A minibinder for MLP-like protein 168

The surface that the binder covered on MLP-like protein 168, from Arabidopsis thaliana, consisted mainly of an acidic N-terminal strand and a neighbouring helix, with nonpolar side chains between them. All structures and binding outcomes described here were estimated by computation, and none was measured.

Target sequence: MVEAEVEVDVEIKSTADKFFMFSRRSQHASKATRYVQGCDLLEGEWGEVGSILLWKLTVDGEPKVSKDMIEAIDMKMNMIQWRVLEGPLKEEYNIFSKTMKVSPKQGGSGSVVKWNLKYERIDEKVAHLERLLQFFVECVNEIDQYLLSEG

Starting binder, 81 residues: MSATFENRLYVTDDLDPDGDDYAVAEYDEDTEELTVTGRGIPLSDVDASFTRDGDDLTLTLRAPYRTNGRAVVLRLRYRRR

Backbone model:
């Protein structure tokens, strides 16, 4: 049992496969949302396990950089797990997992995007990661709008 | 210097915490009170809960995302140390 976990479910209109494949091939994320300035491939191949990515993000109005590795992909579950290798979060948290999963919405059309982080704070004085959830909400909504406009 | 951090969940239509429209759920471990506040979002459209299972604590906030009205559900689960 880890010390803490933050999670958000966001309803979207795009199909689960469409949203998942766009998120997996992350080189185009900056086209879809103002909260991602870019994503660089440092090692490996786009969308493959073991690849290392450099994310250039805006979180709470502040530029942030995160180096992540794709740790696992489950194509049947539309799930991607990253390991955070370097970045500002590592200064205050031990991040055990960062996961996105996209599922068809029950009882209707559209999908639900789940972002989940499991972590522990280095110090009890550190705030929990609840503010990061707002970043994911904004990104998911903007990506969904982008995908719908293309289509 | 030491501070107690109260657990909270927050949703707004942008990343700026000073935005005008938001919903906040916060649990104060000292008073054992769950508080829901907001601006621009009818509180009747917001659900929050706090649950305890042994040492595991869970705060949940469900709210409509302001720009499109679709549901967003946020969860913070943590273990008291």
């Amino acid at each position: 049992m880890v010390e803490a976990e933050v999670e958000v479910d966001v309803e979207i209109k795009s199909t689960a496969d469409k949203f998942f494949m766009f998120s997996r091939r992350s080189q185009h994320a900056s086209k879809a949302t103002r909260y991602v300035q870019g994503c660089d491939l440092l090692e490996g191949e786009w969308g493959e396990v073991g690849s290392i990515l450099l994310w250039k993000l805006t979180v709470d109005g502040e530029p942030k950089v995160s180096k992540d590795m794709i740790e696992a992909i489950d194509m049947k579950m539309n799930m991607i797990q990253w390991r955070v290798l370097e970045g500002p979060l590592k200064e205050e948290y031990n991040i055990f997992s960062k996961t996105m999963k996209v599922s068809p919405k029950q009882g209707g059309s559209g999908s639900v995007v789940k972002w989940n982080l499991k972590y522990e704070r280095i110090d009890e004085k550190v705030a929990h990661l609840e503010r990061l959830l707002q970043f994911f909400v904004e990104c998911v909504n903007e990506i969904d709008q982008y995908l719908l406009s293309e289509g | 210097m030491s501070a107690t951090f109260e657990n909270r969940l927050y949703v707004t239509d942008d990343l700026d915490p000073d935005g005008d429209d938001y919903a906040v759920a916060e649990y104060d471990e000292d008073t054992e009170e769950l508080t829901v506040t907001g601006r621009g979002i009818p509180l009747s459209d917001v659900d929050a809960s706090f649950t305890r299972d042994g040492d595991d604590l869970t705060l949940t906030l469900r709210a409509p995302y302001r720009t499109n009205g679709r549901a967003v559900v946020l969860r913070l689960r943590y273990r008291r140390r």

In the starting model, the binder's sixth strand ran antiparallel to the target strand. Binder Ala71, Val73, Arg75, Arg77 and Arg79 made backbone hydrogen bonds with target Glu11, Asp9, Glu7, Glu5 and Glu3, respectively. Between them, binder Val72, Leu74, Leu76 and Tyr78 covered target Val137, Val8, Leu133 and His128, while the binder's first and fifth strands met the helix. Each mutant was made from the best binder so far, the current lead, and compared with it.

1. With phenylalanine 5 to leucine, aspartate 14 to histidine and arginine 77 to glutamate, predicted binding was essentially unaffected. Binder Glu77 kept its backbone bond to target Glu5, although like charges replaced the salt bridge. Binder His14 lay against target Gln134 and Glu138, position 5 stayed out of steady contact, and the pose shifted. The starting design remained the current lead.

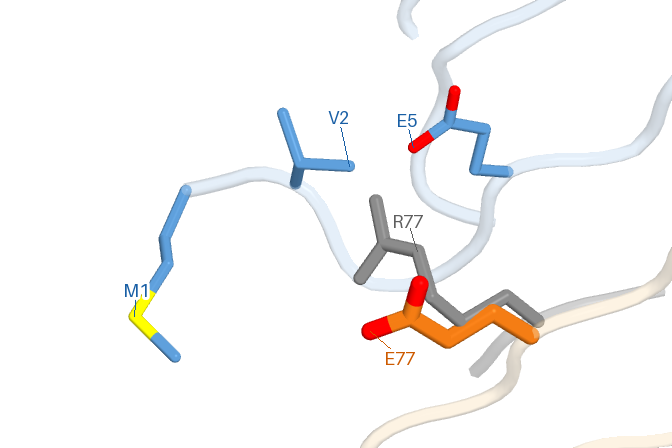
Arginine 77 to glutamate, with the old side chain gray, the new one orange, and target Met1, Val2 and Glu5 blue. Here and below, any dashes link polar atoms that lie close in one sampled model; the text counts only contacts that most of the models share.

2. There was reason to expect that phenylalanine 5 to aspartate, tyrosine 10 to threonine and aspartate 14 to alanine made binding slightly stronger. In the binder's first strand, Thr10 only grazed the helix, as tyrosine had, and Ala14 lost a backbone hydrogen bond to target Glu138. Loop residue 5 still had no steady partner. The contacts did not explain the gain, but this mutant became the current lead.

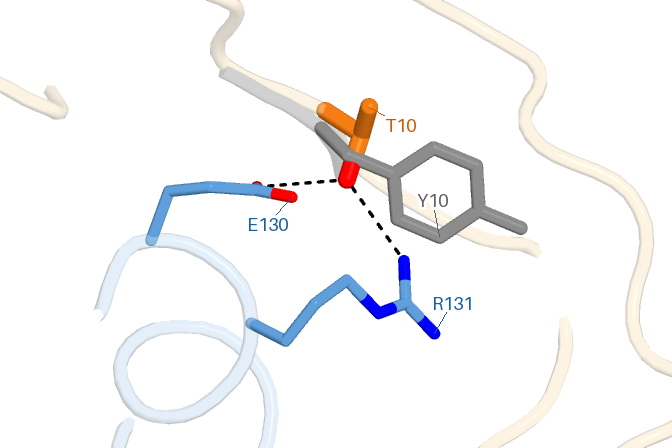
Tyrosine 10 to threonine, near target Glu130 and Arg131.

3. The arginine 81 to serine mutant, set against the current lead, was predicted to be an equivalent binder and was not kept. The binder's last residue gave up a salt bridge with target Glu3 but also escaped the like charge of target Arg121, effects that may have cancelled.

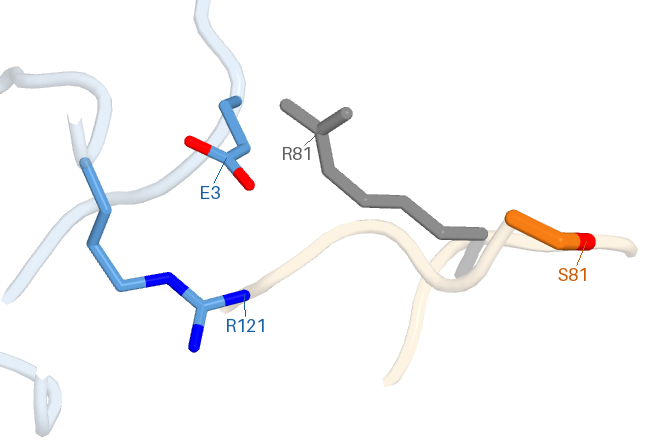
Arginine 81 to serine, with target Glu3 and Arg121.

4. The leucine 15 to tyrosine mutant bound about equally, by prediction, and was set aside. In this binder loop, leucine had nestled among target Tyr35, Gln134, Phe135 and Glu138, whereas tyrosine leaned on target Arg34. New hydrogen bonds from the binder's first strand to the helix may have compensated.

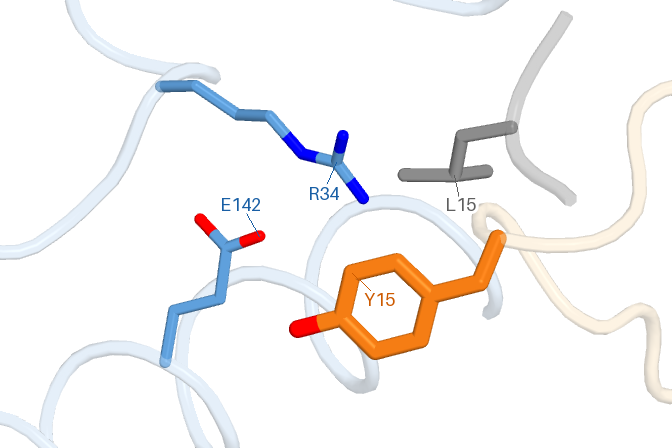
Leucine 15 to tyrosine near target Arg34 and Glu142, with the old binder laid onto the new pose.

5. With alanine 71 to arginine and arginine 75 to lysine, predicted binding suffered greatly. The binder took a different pose: Arg71 lost the backbone bond to target Glu11, and Lys75 paired with target Glu5 instead of Glu7, without the former salt bridges. The altered strand register was a plausible cause, though neither mutation could be blamed alone.

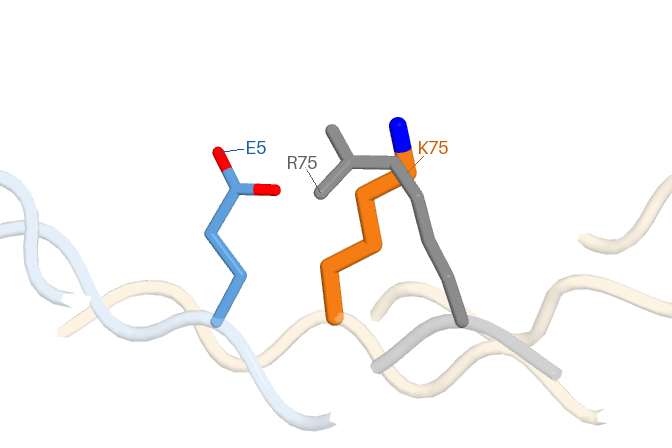
Arginine 75 to lysine near target Glu5, with the old binder laid onto the new pose.

6. Tyrosine 65 to histidine, alanine 71 to valine and arginine 75 to tryptophan were expected to make binding weaker. Binder Val71 preserved alanine's contacts. Binder Trp75 lay over target Glu5 and Glu7 but could not form arginine's salt bridges, and binder His65 hydrogen-bonded to the helix while losing contact with target Val137. Either loss might have contributed.

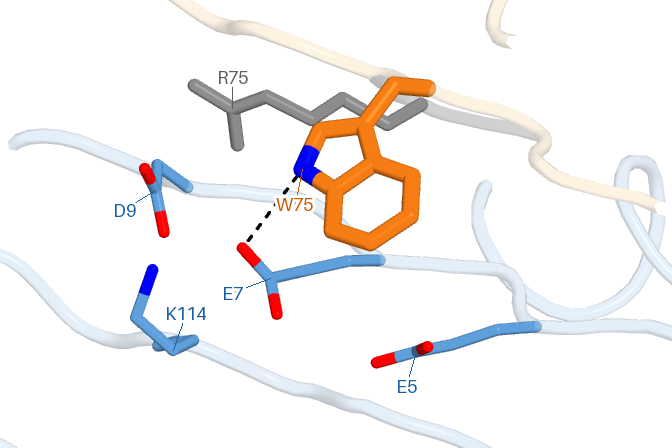
Arginine 75 to tryptophan, with target Glu5, Glu7, Asp9 and Lys114.

7. The mutant carrying leucine 74 to serine and arginine 75 to alanine was modelled as equivalent to the current lead, which stayed in place. Binder Ser74 lost leucine's packing against target Val8 and Leu133, and binder Ala75 retained only the backbone bond to target Glu7. The pose shifted, and neither original side chain appeared indispensable.

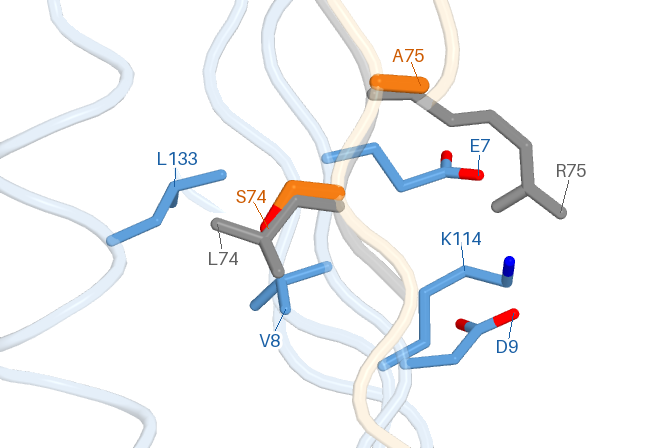
Arginine 75 to alanine and leucine 74 to serine, with target Glu7, Val8, Asp9 and Leu133.

8. The mutant combining tyrosine 65 to asparagine, valine 73 to lysine and arginine 75 to histidine bound worse, by prediction. Binder Asn65 scarcely reached the helix that tyrosine had covered. Binder Lys73 and His75 kept their backbone bonds, but position 75 lost its salt bridges and binder Ala71 came away from target Glu11, suggesting that the pairing had frayed at one end.

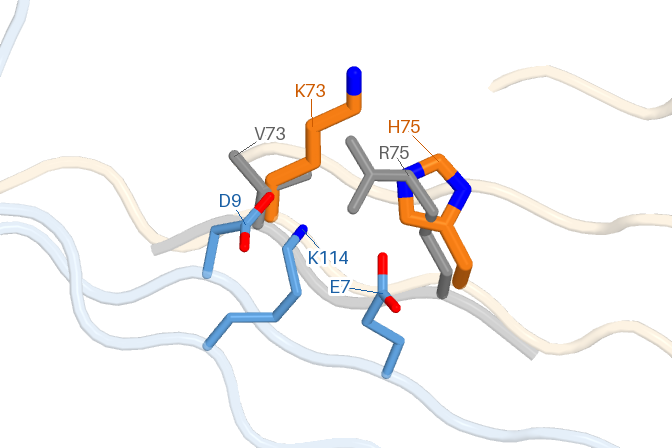
Arginine 75 to histidine and valine 73 to lysine, with target Glu7, Asp9 and Lys114.

9. With leucine 15 to valine and leucine 74 to tyrosine, predicted binding improved. Binder Tyr74 kept leucine's contacts with target Val8 and Leu133, reached Val137 and hydrogen-bonded to Gln134, while binder Val15 withdrew from the interface. A ring tipped with a hydroxyl plausibly suited this nonpolar patch with a polar rim, although its effect was not isolated. Both mutations were carried forward.

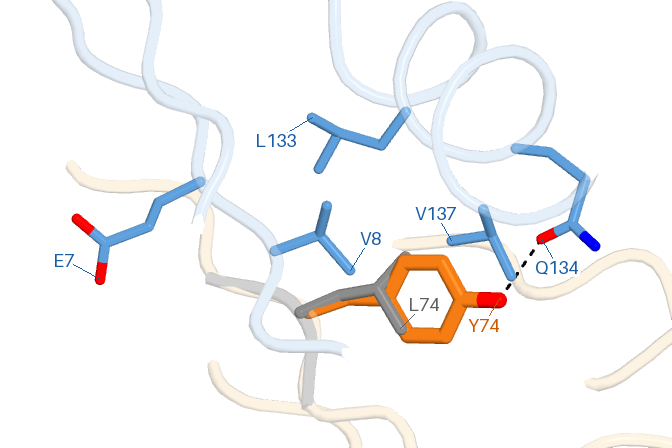
Leucine 74 to tyrosine, among target Val8, Leu133, Gln134 and Val137.

10. There was reason to expect that aspartate 13 to leucine and tyrosine 74 to proline made binding slightly stronger. Binder Leu13 rested on target Val137, where aspartate had merely brushed Gln134. Binder Pro74 kept only the contact with target Val8, so the first strand may have taken over some of the helix packing. This mutant became the current lead.

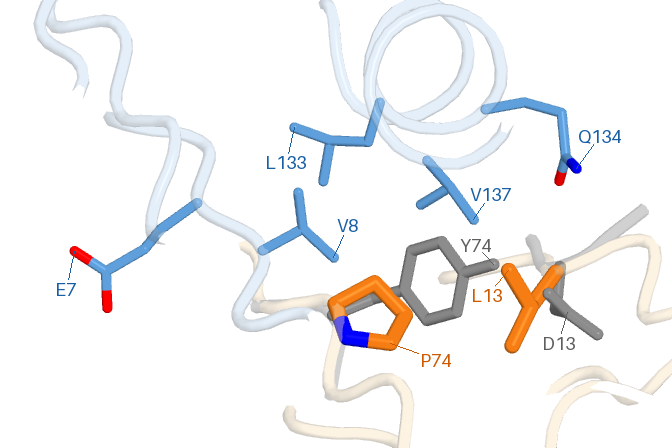
Tyrosine 74 to proline and aspartate 13 to leucine, with target Val8, Leu133, Gln134 and Val137.

11. The mutant with aspartate 18 to valine and alanine 71 to arginine, set against the current lead, was computed to be a weaker binder. Binder Arg71 kept its backbone pairing and added a salt bridge with target Glu11, while binder Val18 forfeited the loop's salt bridge with target Arg34. The exchange may have been unequal, or arginine may have been ill suited to position 71.

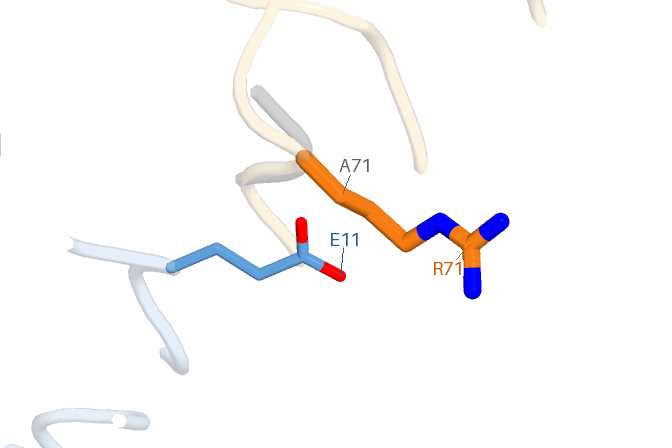
Alanine 71 to arginine, beside target Glu11.

12. The arginine 75 to valine mutant bound about equally in the calculations and was not kept. Valine, which favors strands, held the backbone bond to target Glu7 without the salt bridges to Glu7 and Asp9 or the like charge near target Lys114. This single mutation suggested that arginine's charge brought little net benefit here.

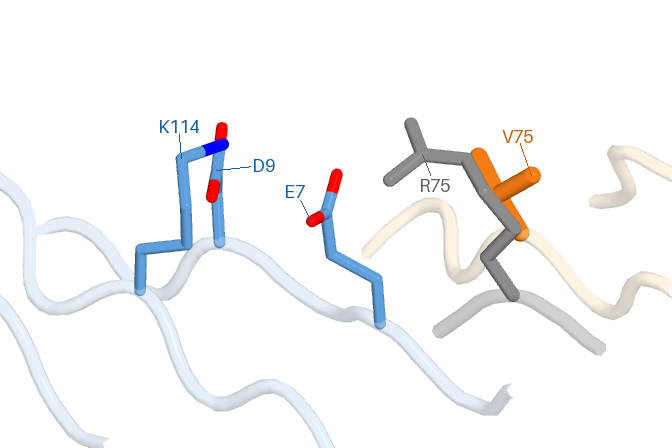
Arginine 75 to valine, with target Glu7, Asp9 and Lys114.

13. With leucine 13 to phenylalanine and arginine 79 to leucine, predicted binding suffered severely. Binder Phe13 still touched target Val137 and added Gln134. Binder Leu79 kept its backbone bond to target Glu3 but lost arginine's packing against that residue and Met1. These modest changes did not account for so large a decline.

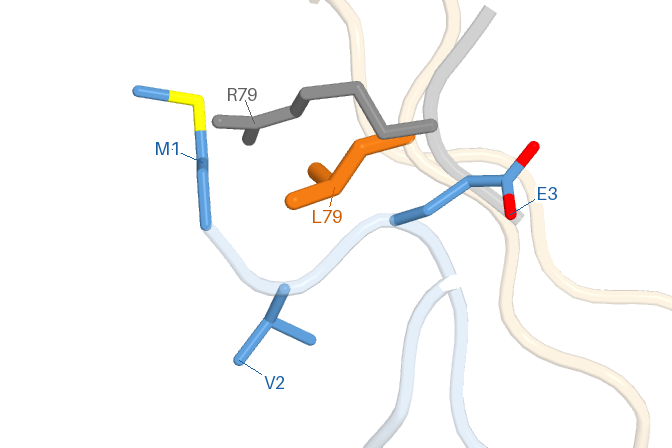
Arginine 79 to leucine, beside target Met1, Val2 and Glu3.

14. Proline 17 to tyrosine and valine 73 to tyrosine were expected to make binding much weaker. Where proline had touched only target Glu138, binder Tyr17 also engaged target Tyr35, Asp60 and Gln134. However, the pose shifted, and binder residues 73 and 75 lost their backbone bonds to target Asp9 and Glu7. The richer loop contacts apparently could not repay the disrupted pairing.

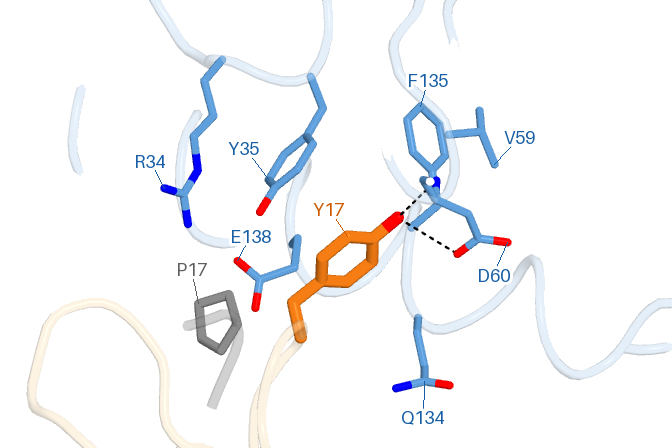
Proline 17 to tyrosine, among target Tyr35, Asp60, Gln134 and Glu138.

15. The mutant with threonine 12 to glutamate and leucine 76 to glycine was predicted to be a far weaker binder than the current lead. Binder Thr12 had made a backbone hydrogen bond to target Glu130, and binder Leu76 had covered target His128. The mutant could not be placed reliably, so its contacts were unknown. Glutamate might have been repelled by the acidic helix, or glycine might have loosened the pairing strand.

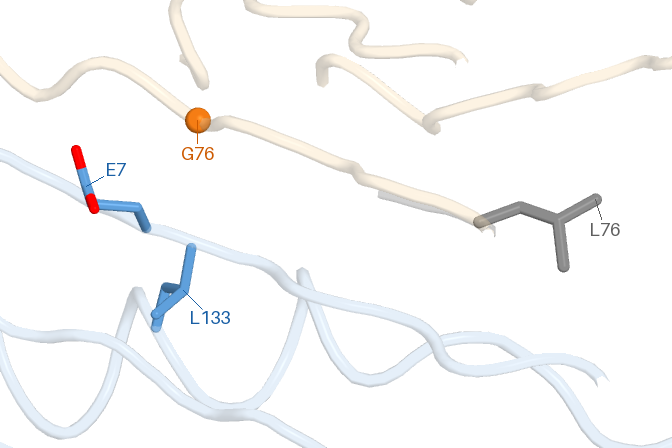
Leucine 76 to glycine near target Glu7 and Leu133, with the old binder laid onto the new pose.

16. The mutant with valine 73 to lysine and arginine 79 to asparagine bound about equally, by prediction, and was set aside. Binder Lys73 lost the backbone bond to target Asp9, and binder Asn79 kept only its backbone bond to target Glu3. A local gap in the pairing thus seemed tolerable, and lost arginine packing alone was unlikely to explain mutant 13.

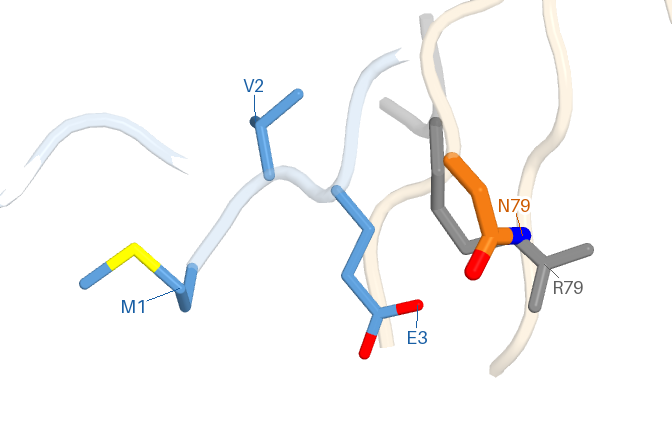
Arginine 79 to asparagine, beside target Met1, Val2 and Glu3.

17. With tyrosine 65 to asparagine and proline 74 to asparagine, computed binding was little affected, and the current lead stood. In a shifted pose, binder Asn65 traded packing against target Val137 and Asn141 for a hydrogen bond to the latter, and binder Asn74 touched target Leu133 instead of Val8. New hydrogen bonds from binder Asp16 to target Gln134 may have helped to balance the exchange.

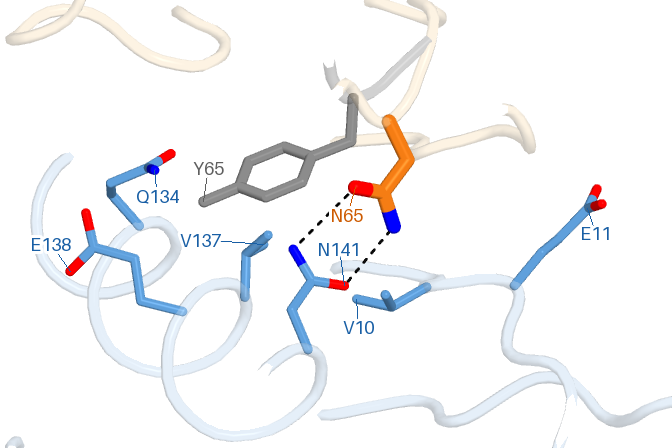
Tyrosine 65 to asparagine, near target Val137, Glu138 and Asn141.

18. There was reason to expect that asparagine 68 to tyrosine and proline 74 to histidine made binding weaker. Binder Tyr68 lay against target Asn141 and Gln145, where asparagine had only skimmed the helix, and binder His74 reached target Leu133 as well as Val8. Both side chains gained contact, which left the decline unexplained.

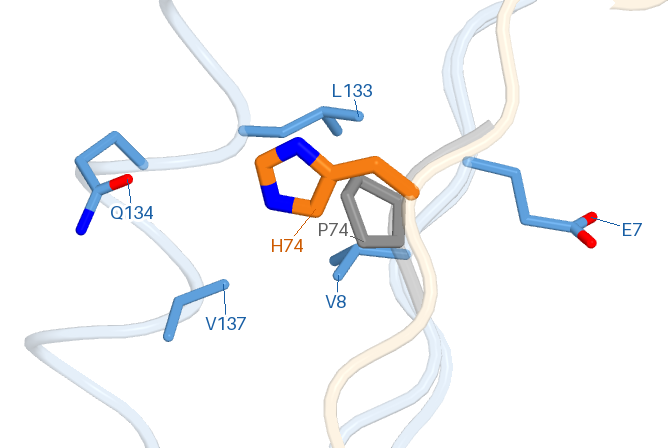
Proline 74 to histidine, with target Val8, Leu133, Gln134 and Val137.

19. The alanine 71 to proline mutant, set against the current lead, was predicted to be a slightly stronger binder and was kept. Proline retained alanine's packing and backbone bond with target Glu11; although it lacks an amide hydrogen, its carbonyl can still accept a bond. Its ring may have steadied this end of the strand, and nearby binder Asn68 gained a hydrogen bond to target Asn141.

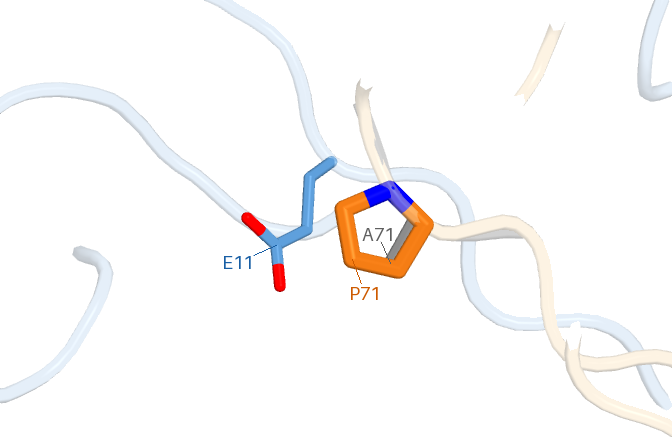
Alanine 71 to proline, beside target Glu11.

Mutant 19 was the best design overall, with a confidently modelled interface and far better predicted binding than the start. It differed from the starting binder in carrying Asp5, Thr10, Leu13, Ala14, Val15, Pro71 and Pro74.

Final binder: MSATDENRLTVTLAVDPDGDDYAVAEYDEDTEELTVTGRGIPLSDVDASFTRDGDDLTLTLRAPYRTNGRPVVPRLRYRRR

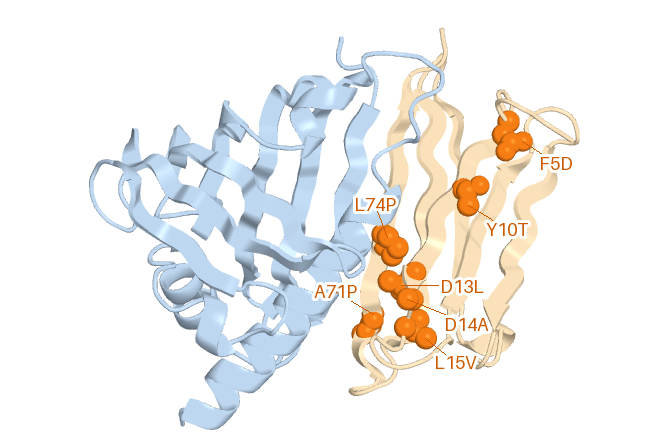
The final complex, with the target pale blue, the binder pale orange and the side chains that differ from the start as orange spheres.

The predictions favored a binder strand paired in register with target residues 3 to 11, through the backbone of binder positions 71, 73, 75, 77 and 79. Proline suited position 71. The salt bridges along this strand seemed less important than the acidic surface might suggest, since valine served at 75 and, alongside other mutations, glutamate at 77.

Beside the pairing, the favored design placed largely nonpolar side chains on the target: binder Leu13, Tyr65 and Val72 on target Val137, binder Pro74 on target Val8, and binder Leu76 and Tyr78 on target His128. Positions 65 and 74 also accepted small polar residues in some combinations. At the rim, binder Asp18 formed a salt bridge with target Arg34, and binder Asn68 hydrogen-bonded to target Asn141.

The predictions disfavored mutants that changed the strand register or broadly unpaired its middle. Arginine at binder position 71, glycine at 76 with glutamate at 12, phenylalanine at 13 with leucine at 79, and tyrosines at 17 and 73 all warranted caution, although each was tried only in combination. Added contact from a larger side chain was no assurance of better predicted binding.